Mutating a minibinder against a bacterial NYN domain

The target is a bacterial NYN domain-containing protein, and the sequence used here may be just one domain of it: MNKIALFVDVQNIYYTCREAYQRQFNYRKLWQHLSTQGEIVSAVAYAIHRGDDGQLKFQDALRHIGFELKLKPFIQRSDGSAKGDWDVGITIDVLDAAPNVDTVILLSGDGDFAILLEKITQKYGVKAEVYGVPQLTAKALMDATTQFNPIDDVLLL

Its site is a mostly helical surface bordered by strands and loops, mixing aromatic and charged side chains. The starting design is a 65-residue helical minibinder: MRFRKYKDFNEFLRRYGGDIRRYVRREGLGEEEFREYVREFRIAYENDDASAFYDLFFYIMMADQ

Structure prediction before any mutation:
Amino acid sequence: MNKIALFVDVQNIYYTCREAYQRQFNYRKLWQHLSTQGEIVSAVAYAIHRGDDGQLKFQDALRHIGFELKLKPFIQRSDGSAKGDWDVGITIDVLDAAPNVDTVILLSGDGDFAILLEKITQKYGVKAEVYGVPQLTAKALMDATTQFNPIDDVLLL
Amino acid sequence: MRFRKYKDFNEFLRRYGGDIRRYVRREGLGEEEFREYVREFRIAYENDDASAFYDLFFYIMMADQ
Repeated sequence: MNKIALFVDVQNIYYTCREAYQRQFNYRKLWQHLSTQGEIVSAVAYAIHRGDDGQLKFQDALRHIGFELKLKPFIQRSDGSAKGDWDVGITIDVLDAAPNVDTVILLSGDGDFAILLEKITQKYGVKAEVYGVPQLTAKALMDATTQFNPIDDVLLL
Repeated sequence: MRFRKYKDFNEFLRRYGGDIRRYVRREGLGEEEFREYVREFRIAYENDDASAFYDLFFYIMMADQ
């Protein structure tokens, strides 16, 4: 049985789908598709929030699908550098999950994750898959993945 | 910024400047705040700070939903 751990870089996916397609990602459709591929043993979505009604409805929709939602407040710091990117948090969670699953799936086009995917495949032999918008996914990330899955019409609202 | 495929920051503003103004207007804010958000996007873009750029984009654009 294929055990799947799923990790979602919400801000990247929102931006890239909006930029490339003027549409939003269909998380329910992804969940349905992955459920035919194996058992989703964990699924975490990482987002910033400011607490308005629109974001709360989005957050609730993700939870109803089955995602655990990890939230941090949006902080407007002049520094920006240590700010609210989830890269460290996602990386820690992926490293913790990788030895316990058959497949790690990352939703992001951010090239900063390339070394993470290389590491988990090298260290644990886990399959490291990415879903991303092809024209907005870093080549380094595509090269690091066991399988790149392009986001297209089927996975869009 | 290597993850973005458009040519320069002005292309971004042509596509999304209206959305930024709509957000600013909905919040009861003015031209100074609009210019500040544009500056924040530009700084993130010019510094290749992808996370800062995505976070601000989500913060402003998701609120329009």

The binder's third helix lies against the target's Gln11, Tyr14, Tyr15, Ile48 and Phe74, while its first helix meets the target's Arg18 and Glu19. Nothing here is measured; all structures and binding effects are computational predictions. Each trial mutates the best binder so far, called the working design, and is compared with it.

Trial 1 combines D19E and E40Q. In the binder's first helix, Asp19 forms a salt bridge with the target's Arg18; in its second, Glu40 has no stable contact. The variant looks, in the model, like a better binder than the starting design. Glu19 keeps the bridge, neutral Gln40 rests against the target's Gln76, and the binder's tail gains hydrogen bonds to the target's Gly54 and Gln55. Either mutation could be responsible, and both enter the working design.

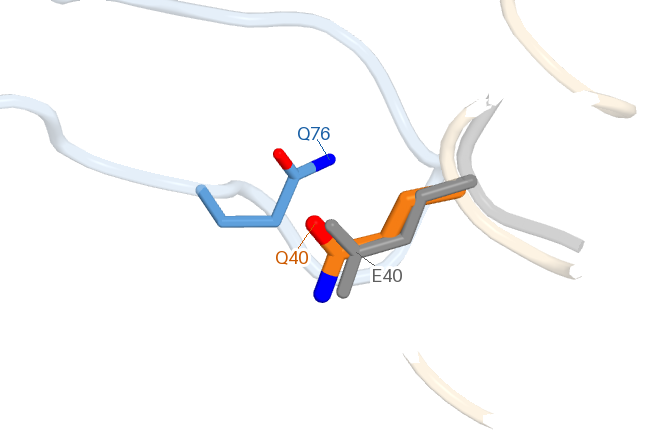
E40Q beside the target's Gln76, with the old side chain gray, the new one orange and target residues blue. Throughout, dashed lines are the polar contacts of just the one model drawn; the text follows the consensus of the predictions, so the two can differ.

Trial 2 pairs E19N, at that salt bridge, with M61I in the third helix, where Met61 packs against the target's Tyr14 and hydrogen-bonds to it through the backbone. According to the prediction, this variant binds much worse than the working design. Both new residues only graze the target. Losing the charge and swapping a flexible chain for a branched one could each contribute.

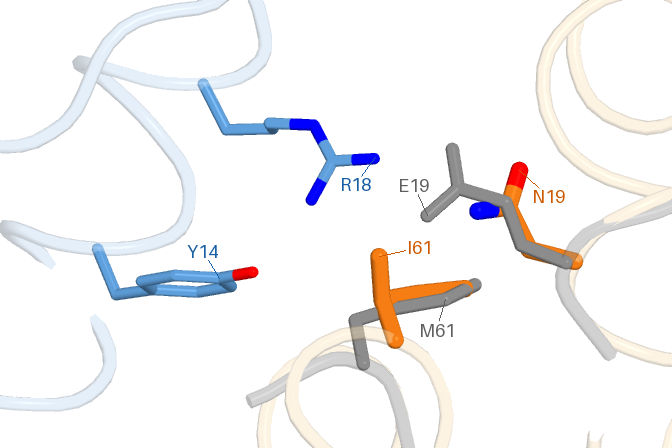
M61I and E19N with the target's Tyr14 and Arg18.

Trial 3 makes R39E and F57M. The binder's Arg39, in the second helix, brushes the target's Ser78, while its Phe57, in the third, packs against the target's Tyr14, Tyr15 and Arg18. The predicted grip is far looser than before, and the model finds no reliable placement for the binder. Methionine may be a poor substitute for a flat ring among tyrosines, though the charge reversal could also matter.

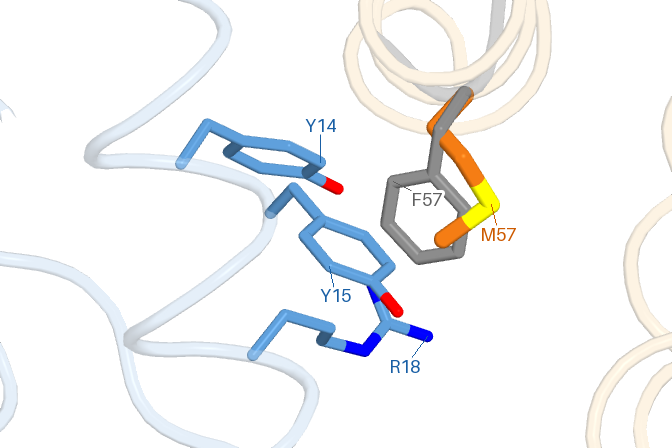
F57M with the target's Tyr14, Tyr15 and Arg18.

Trial 4 introduces I43L and F53H. The binder's second-helix Ile43 sits against the target's Gly80, and its third-helix Phe53 against the target's Tyr15. Computationally, this looks like a much worse binder than the working design. His53 still reaches Tyr15, but Leu43 hardly meets the Gly80 loop, and the binder's Tyr54 loses a hydrogen bond to the target's Asp110. Altered shape at 43 or added polarity at 53 may be the cause.

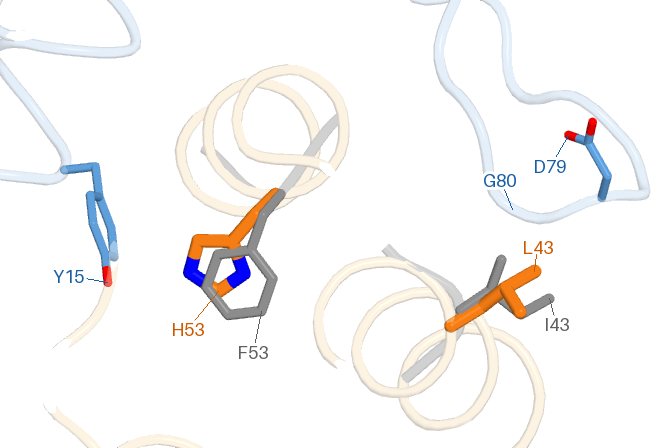
I43L and F53H with the target's Tyr15, Asp79 and Gly80.

Trial 5 is Y54N alone. The binder's Tyr54 covers the target's Gln11, Asn12 and Tyr15 and hydrogen-bonds to its Asp110. The prediction has the variant binding far worse, with no dependable arrangement of the complex. In this design, the long reach of tyrosine may be needed to steady the third helix.

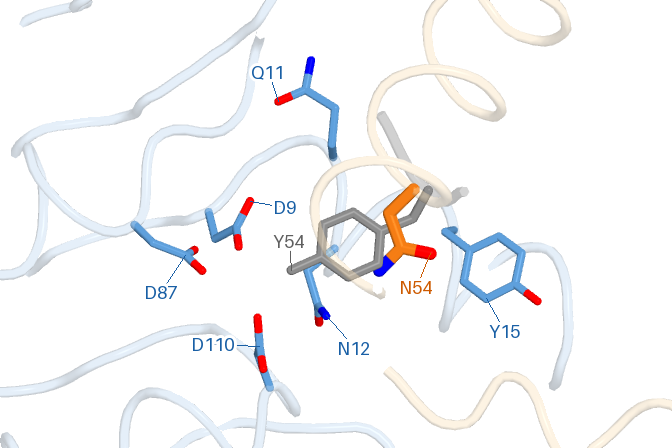
Y54N with target residues including Gln11, Asn12, Tyr15 and Asp110.

Trial 6 makes L56M and F58N, both in the third helix. The binder's Leu56 leans on the target's Phe74, and its Phe58 nestles among the target's Val10, Gln11, Tyr14, Ile48 and Phe58. The modelled grip is much looser, and the binder's position becomes uncertain. A small polar amide in that largely hydrophobic pocket is the likelier culprit, but L56M cannot be excluded.

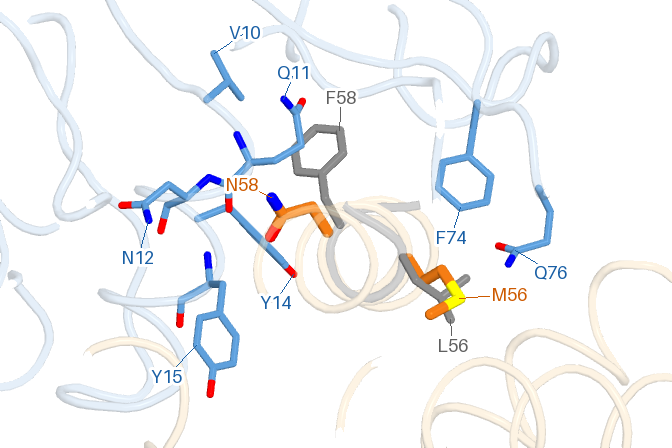
F58N and L56M overlaid on the earlier pose, near the target's Val10, Gln11, Tyr14 and Phe74.

Trial 7 combines E19Q with F57M, changing the binder's salt bridge to the target's Arg18 and its ring against the target's Tyr14, Tyr15 and Arg18. The variant looks like a far worse binder in the prediction, and no trustworthy complex emerges. F57M has now fared badly with different partners, which casts suspicion on it, although glutamine also removes the charge that complements Arg18.

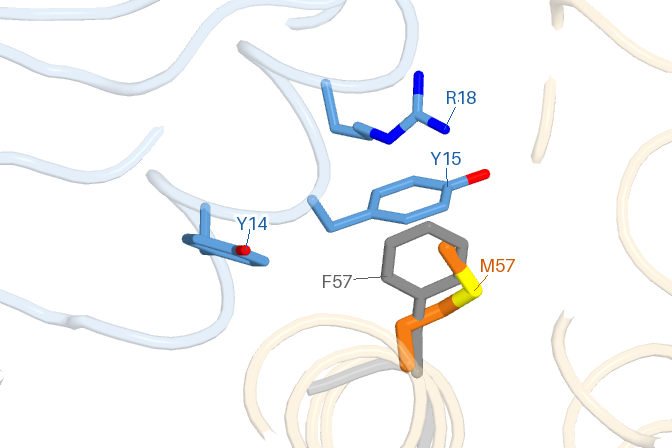
F57M against the target's Tyr14, Tyr15 and Arg18.

Trial 8 is D55S. The binder's Asp55, in the third helix, touches the target's Gln11, Ile48 and Phe74. According to the prediction, the variant binds worse than the working design. Ser55 retains only Phe74, and although the binder's Ser51 gains a hydrogen bond to the target's Asp85, its Asp64 loses contact with the target's Gly54 and Gln55. The smaller side chain probably fills the space less well. The working design remains that of trial 1.

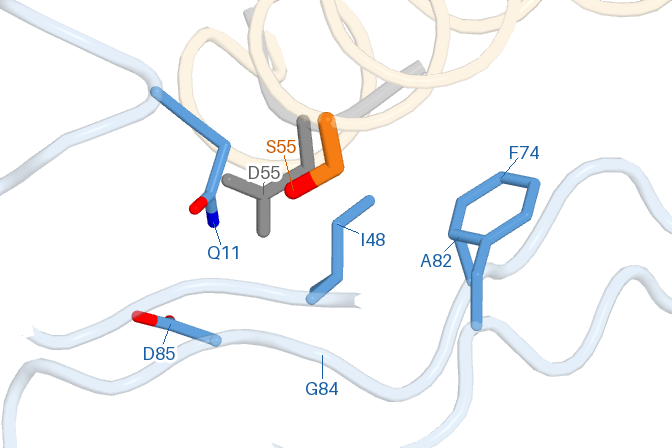
D55S with target residues including Gln11, Ile48 and Phe74.

Trial 9 makes the same D55S together with K5H, in the binder's opening loop, where Lys5 now has no lasting contact. The computed grip is tighter than before. Ser55 again touches only Phe74, but His5 hydrogen-bonds to the target's Tyr15 and packs against its Tyr15, Glu19 and Leu136. The binder's Tyr6 also bonds to Tyr15, while its Tyr54 loses the bond to Asp110. Since D55S alone is unfavorable, the gain points to histidine, whose compact ring can both pack and hydrogen-bond. Both mutations are carried forward.

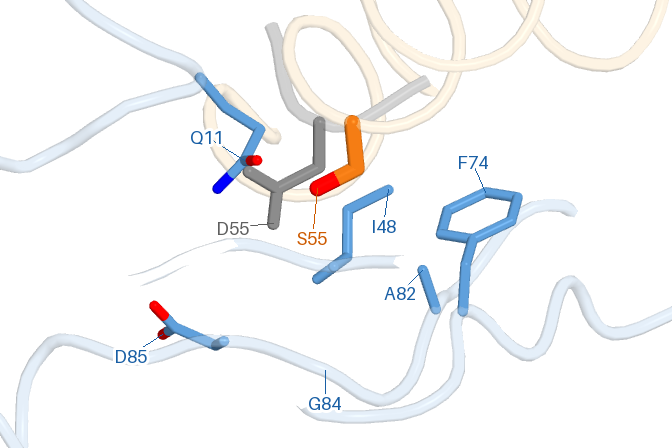
D55S near the target's Gln11, Ile48, Phe74 and Asp85.

Trial 10 makes F57L and F58I, replacing the binder's ring along the target's Tyr14, Tyr15 and Arg18 and its ring in the pocket by the target's Val10 and Ile48. In the model this looks like a much worse binder, with no convincing docked position. Both replacements are hydrophobic, so ring size and flatness probably matter at one or both positions.

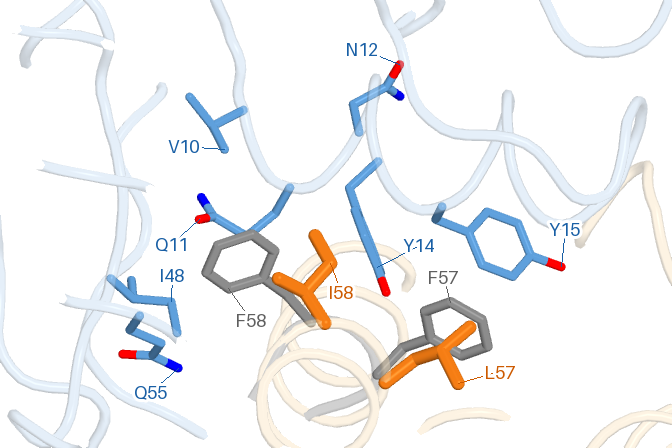
F57L and F58I overlaid on the earlier pose, near the target's Val10, Tyr14, Tyr15 and Ile48.

Trial 11 applies Y54N to the current working design, where the binder's Tyr54 packs against the target's Gln11, Asn12 and Tyr15. The prediction is that the variant binds better. Asn54 keeps those neighbors, and its amide plausibly suits their polar groups. Unlike in trial 5, there is no bond to Asp110 to lose, and His5 now helps hold Tyr15, which may explain the reversal. A mutation's effect can depend on the sequence around it. Y54N joins the working design.

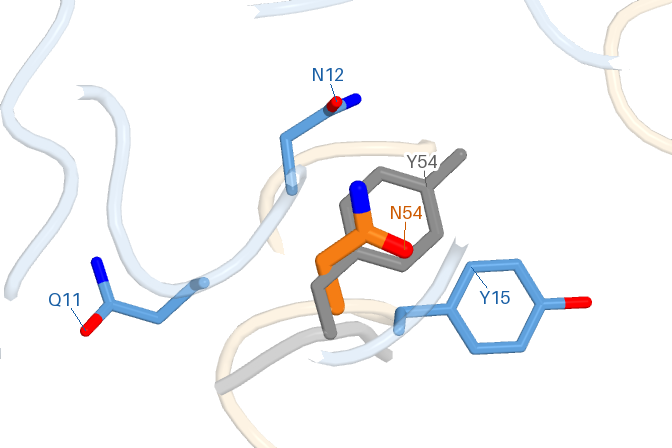
Y54N with the target's Gln11, Asn12 and Tyr15.

Trial 12 pairs R15H with A52E. The binder's first-helix Arg15 forms a salt bridge with the target's Glu19, while its third-helix Ala52 has no regular partner. The predicted grip is far looser. Glu52 hydrogen-bonds to the backbone of the target's Ala82, but His15 makes no persistent contact, the binder shifts, and its His5 and Tyr6 lose their bonds to the target's Tyr15. The missing bridge, the bulkier residue at 52, or both may displace it.

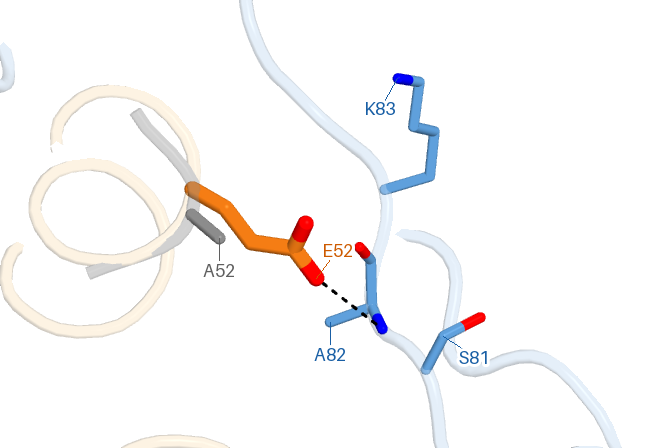
A52E beside the target's Ser81, Ala82 and Lys83.

Trial 13 makes Q40E and F58Y. The binder's Gln40 hydrogen-bonds to the target's Gln76 and touches its Gly80, and the binder's Phe58 fills the pocket by the target's Val10 and Ile48. The variant looks like a worse binder by prediction. Both new residues keep the old contacts, and Tyr58 adds the target's Gln55, but the binder's Tyr59 loses its backbone bond to the target's Arg50. The added hydroxyl or the restored charge might be costly; the contacts do not settle it.

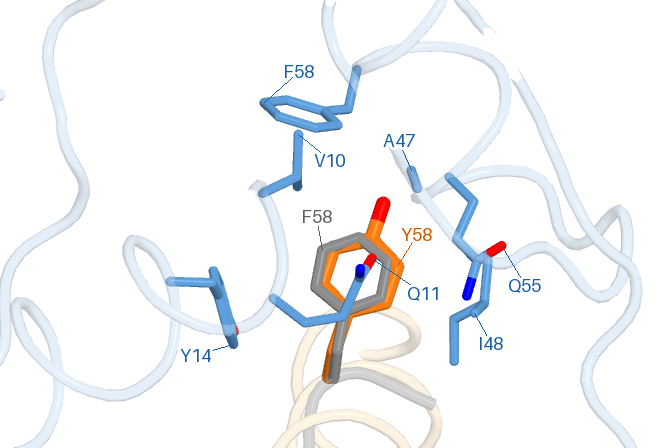
F58Y with target residues including Val10, Tyr14, Ile48 and Gln55.

Trial 14 makes M62I and A63I in the binder's tail. Met62 packs against the target's Tyr14 and Phe58 and bonds through its backbone to the target's Arg50 and Gln55; Ala63 only skims the target's Arg50 and Gly54. The variant is predicted to bind much worse, and the model cannot place it with confidence. Adjacent branched residues may keep the tail from adopting its bound shape.

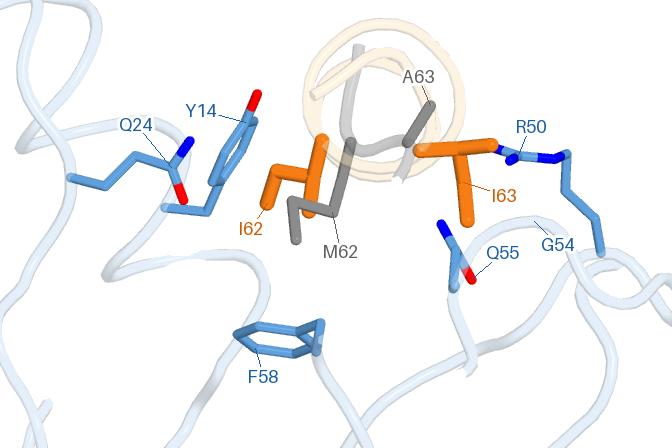
M62I and A63I overlaid on the earlier pose, near the target's Tyr14, Arg50, Gln55 and Phe58.

Trial 15 combines E19V and F57Y, again changing the binder's salt bridge to the target's Arg18 and its ring beside the target's Tyr14 and Tyr15. The modelled grip is much looser. Tyr57 keeps the packing and hydrogen-bonds to the target's Glu19, but Val19 finds no steady partner. The binder shifts, and its Arg2 loses salt bridges to the target's Asp110 and Asp112. Every removal of the charge at 19 has fared badly, though always alongside another mutation.

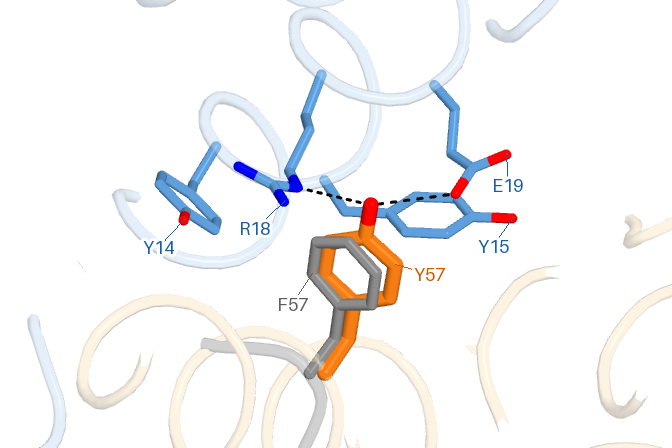
F57Y with the target's Tyr14, Tyr15, Arg18 and Glu19.

Trial 16 is L56V, where the binder's Leu56 rests on the target's Phe74. The variant looks, computationally, like a far worse binder. Val56 still touches Phe74, but the binder's Arg2 loses its bridge to the target's Asp110, and its His5 the bond to the target's Tyr15. Valine is shorter and less suited to helices, so it may disturb how the third helix sits.

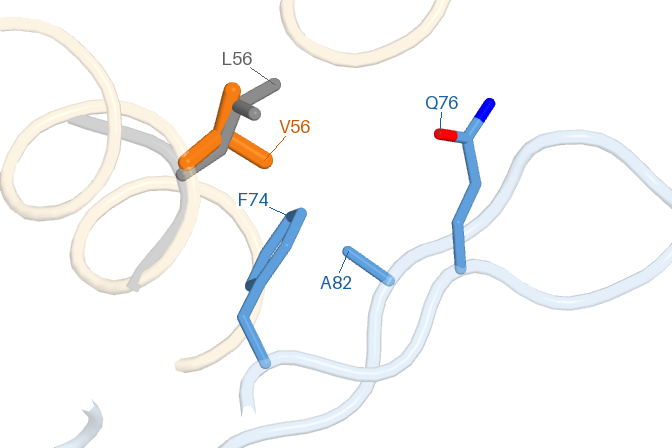
L56V with the target's Phe74, Gln76 and Ala82.

Trial 17 is R39Q, where the binder's Arg39 lightly contacts the target's Ser78. According to the prediction, the variant binds about as well as the working design. Gln39 has no consistent contact, suggesting that this peripheral position contributes little. The mutation is not kept.

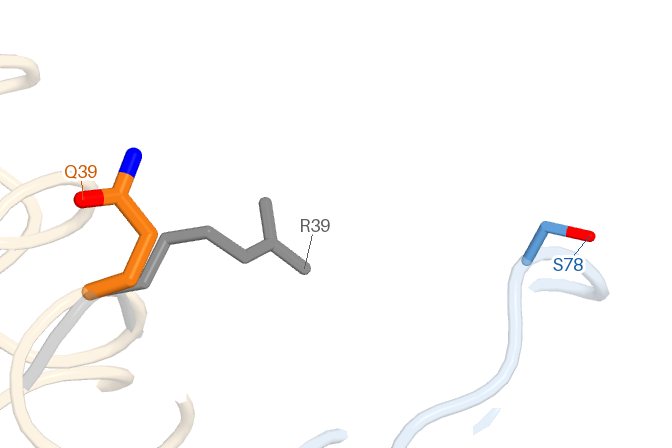
R39Q near the target's Ser78.

The best design overall comes from trial 11 and carries K5H, D19E, E40Q, Y54N and D55S. It is predicted to bind far better than the start, with a confidently modelled interface: MRFRHYKDFNEFLRRYGGEIRRYVRREGLGEEEFREYVRQFRIAYENDDASAFNSLFFYIMMADQ

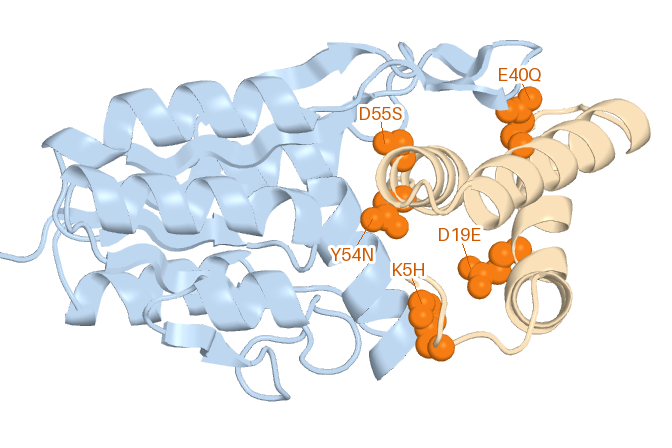
The final complex, with the target pale blue, the binder pale orange and side chains that differ from the start as orange spheres.

For this target, the predictions favor a hydrophobic core on the binder's third helix: phenylalanine at 57 along the target's Tyr14 and Tyr15, phenylalanine at 58 in the pocket by its Val10 and Ile48, and leucine at 56 on its Phe74. Around that core, they favor an acid at binder position 19 facing the target's Arg18, arginine at 15 facing its Glu19, and histidine at 5 against its Tyr15. Glutamine at 40 and methionines at 61 and 62 also appear suitable. Asparagine at 54 is favored only in the design carrying His5 and Ser55, and that serine shows no benefit alone.

The predictions argue against removing the core rings, breaking the salt bridges, or placing valine at 56 or isoleucines at 61 to 63. Apart from the valine, those warnings rest on paired mutations, so blame for any single residue remains tentative.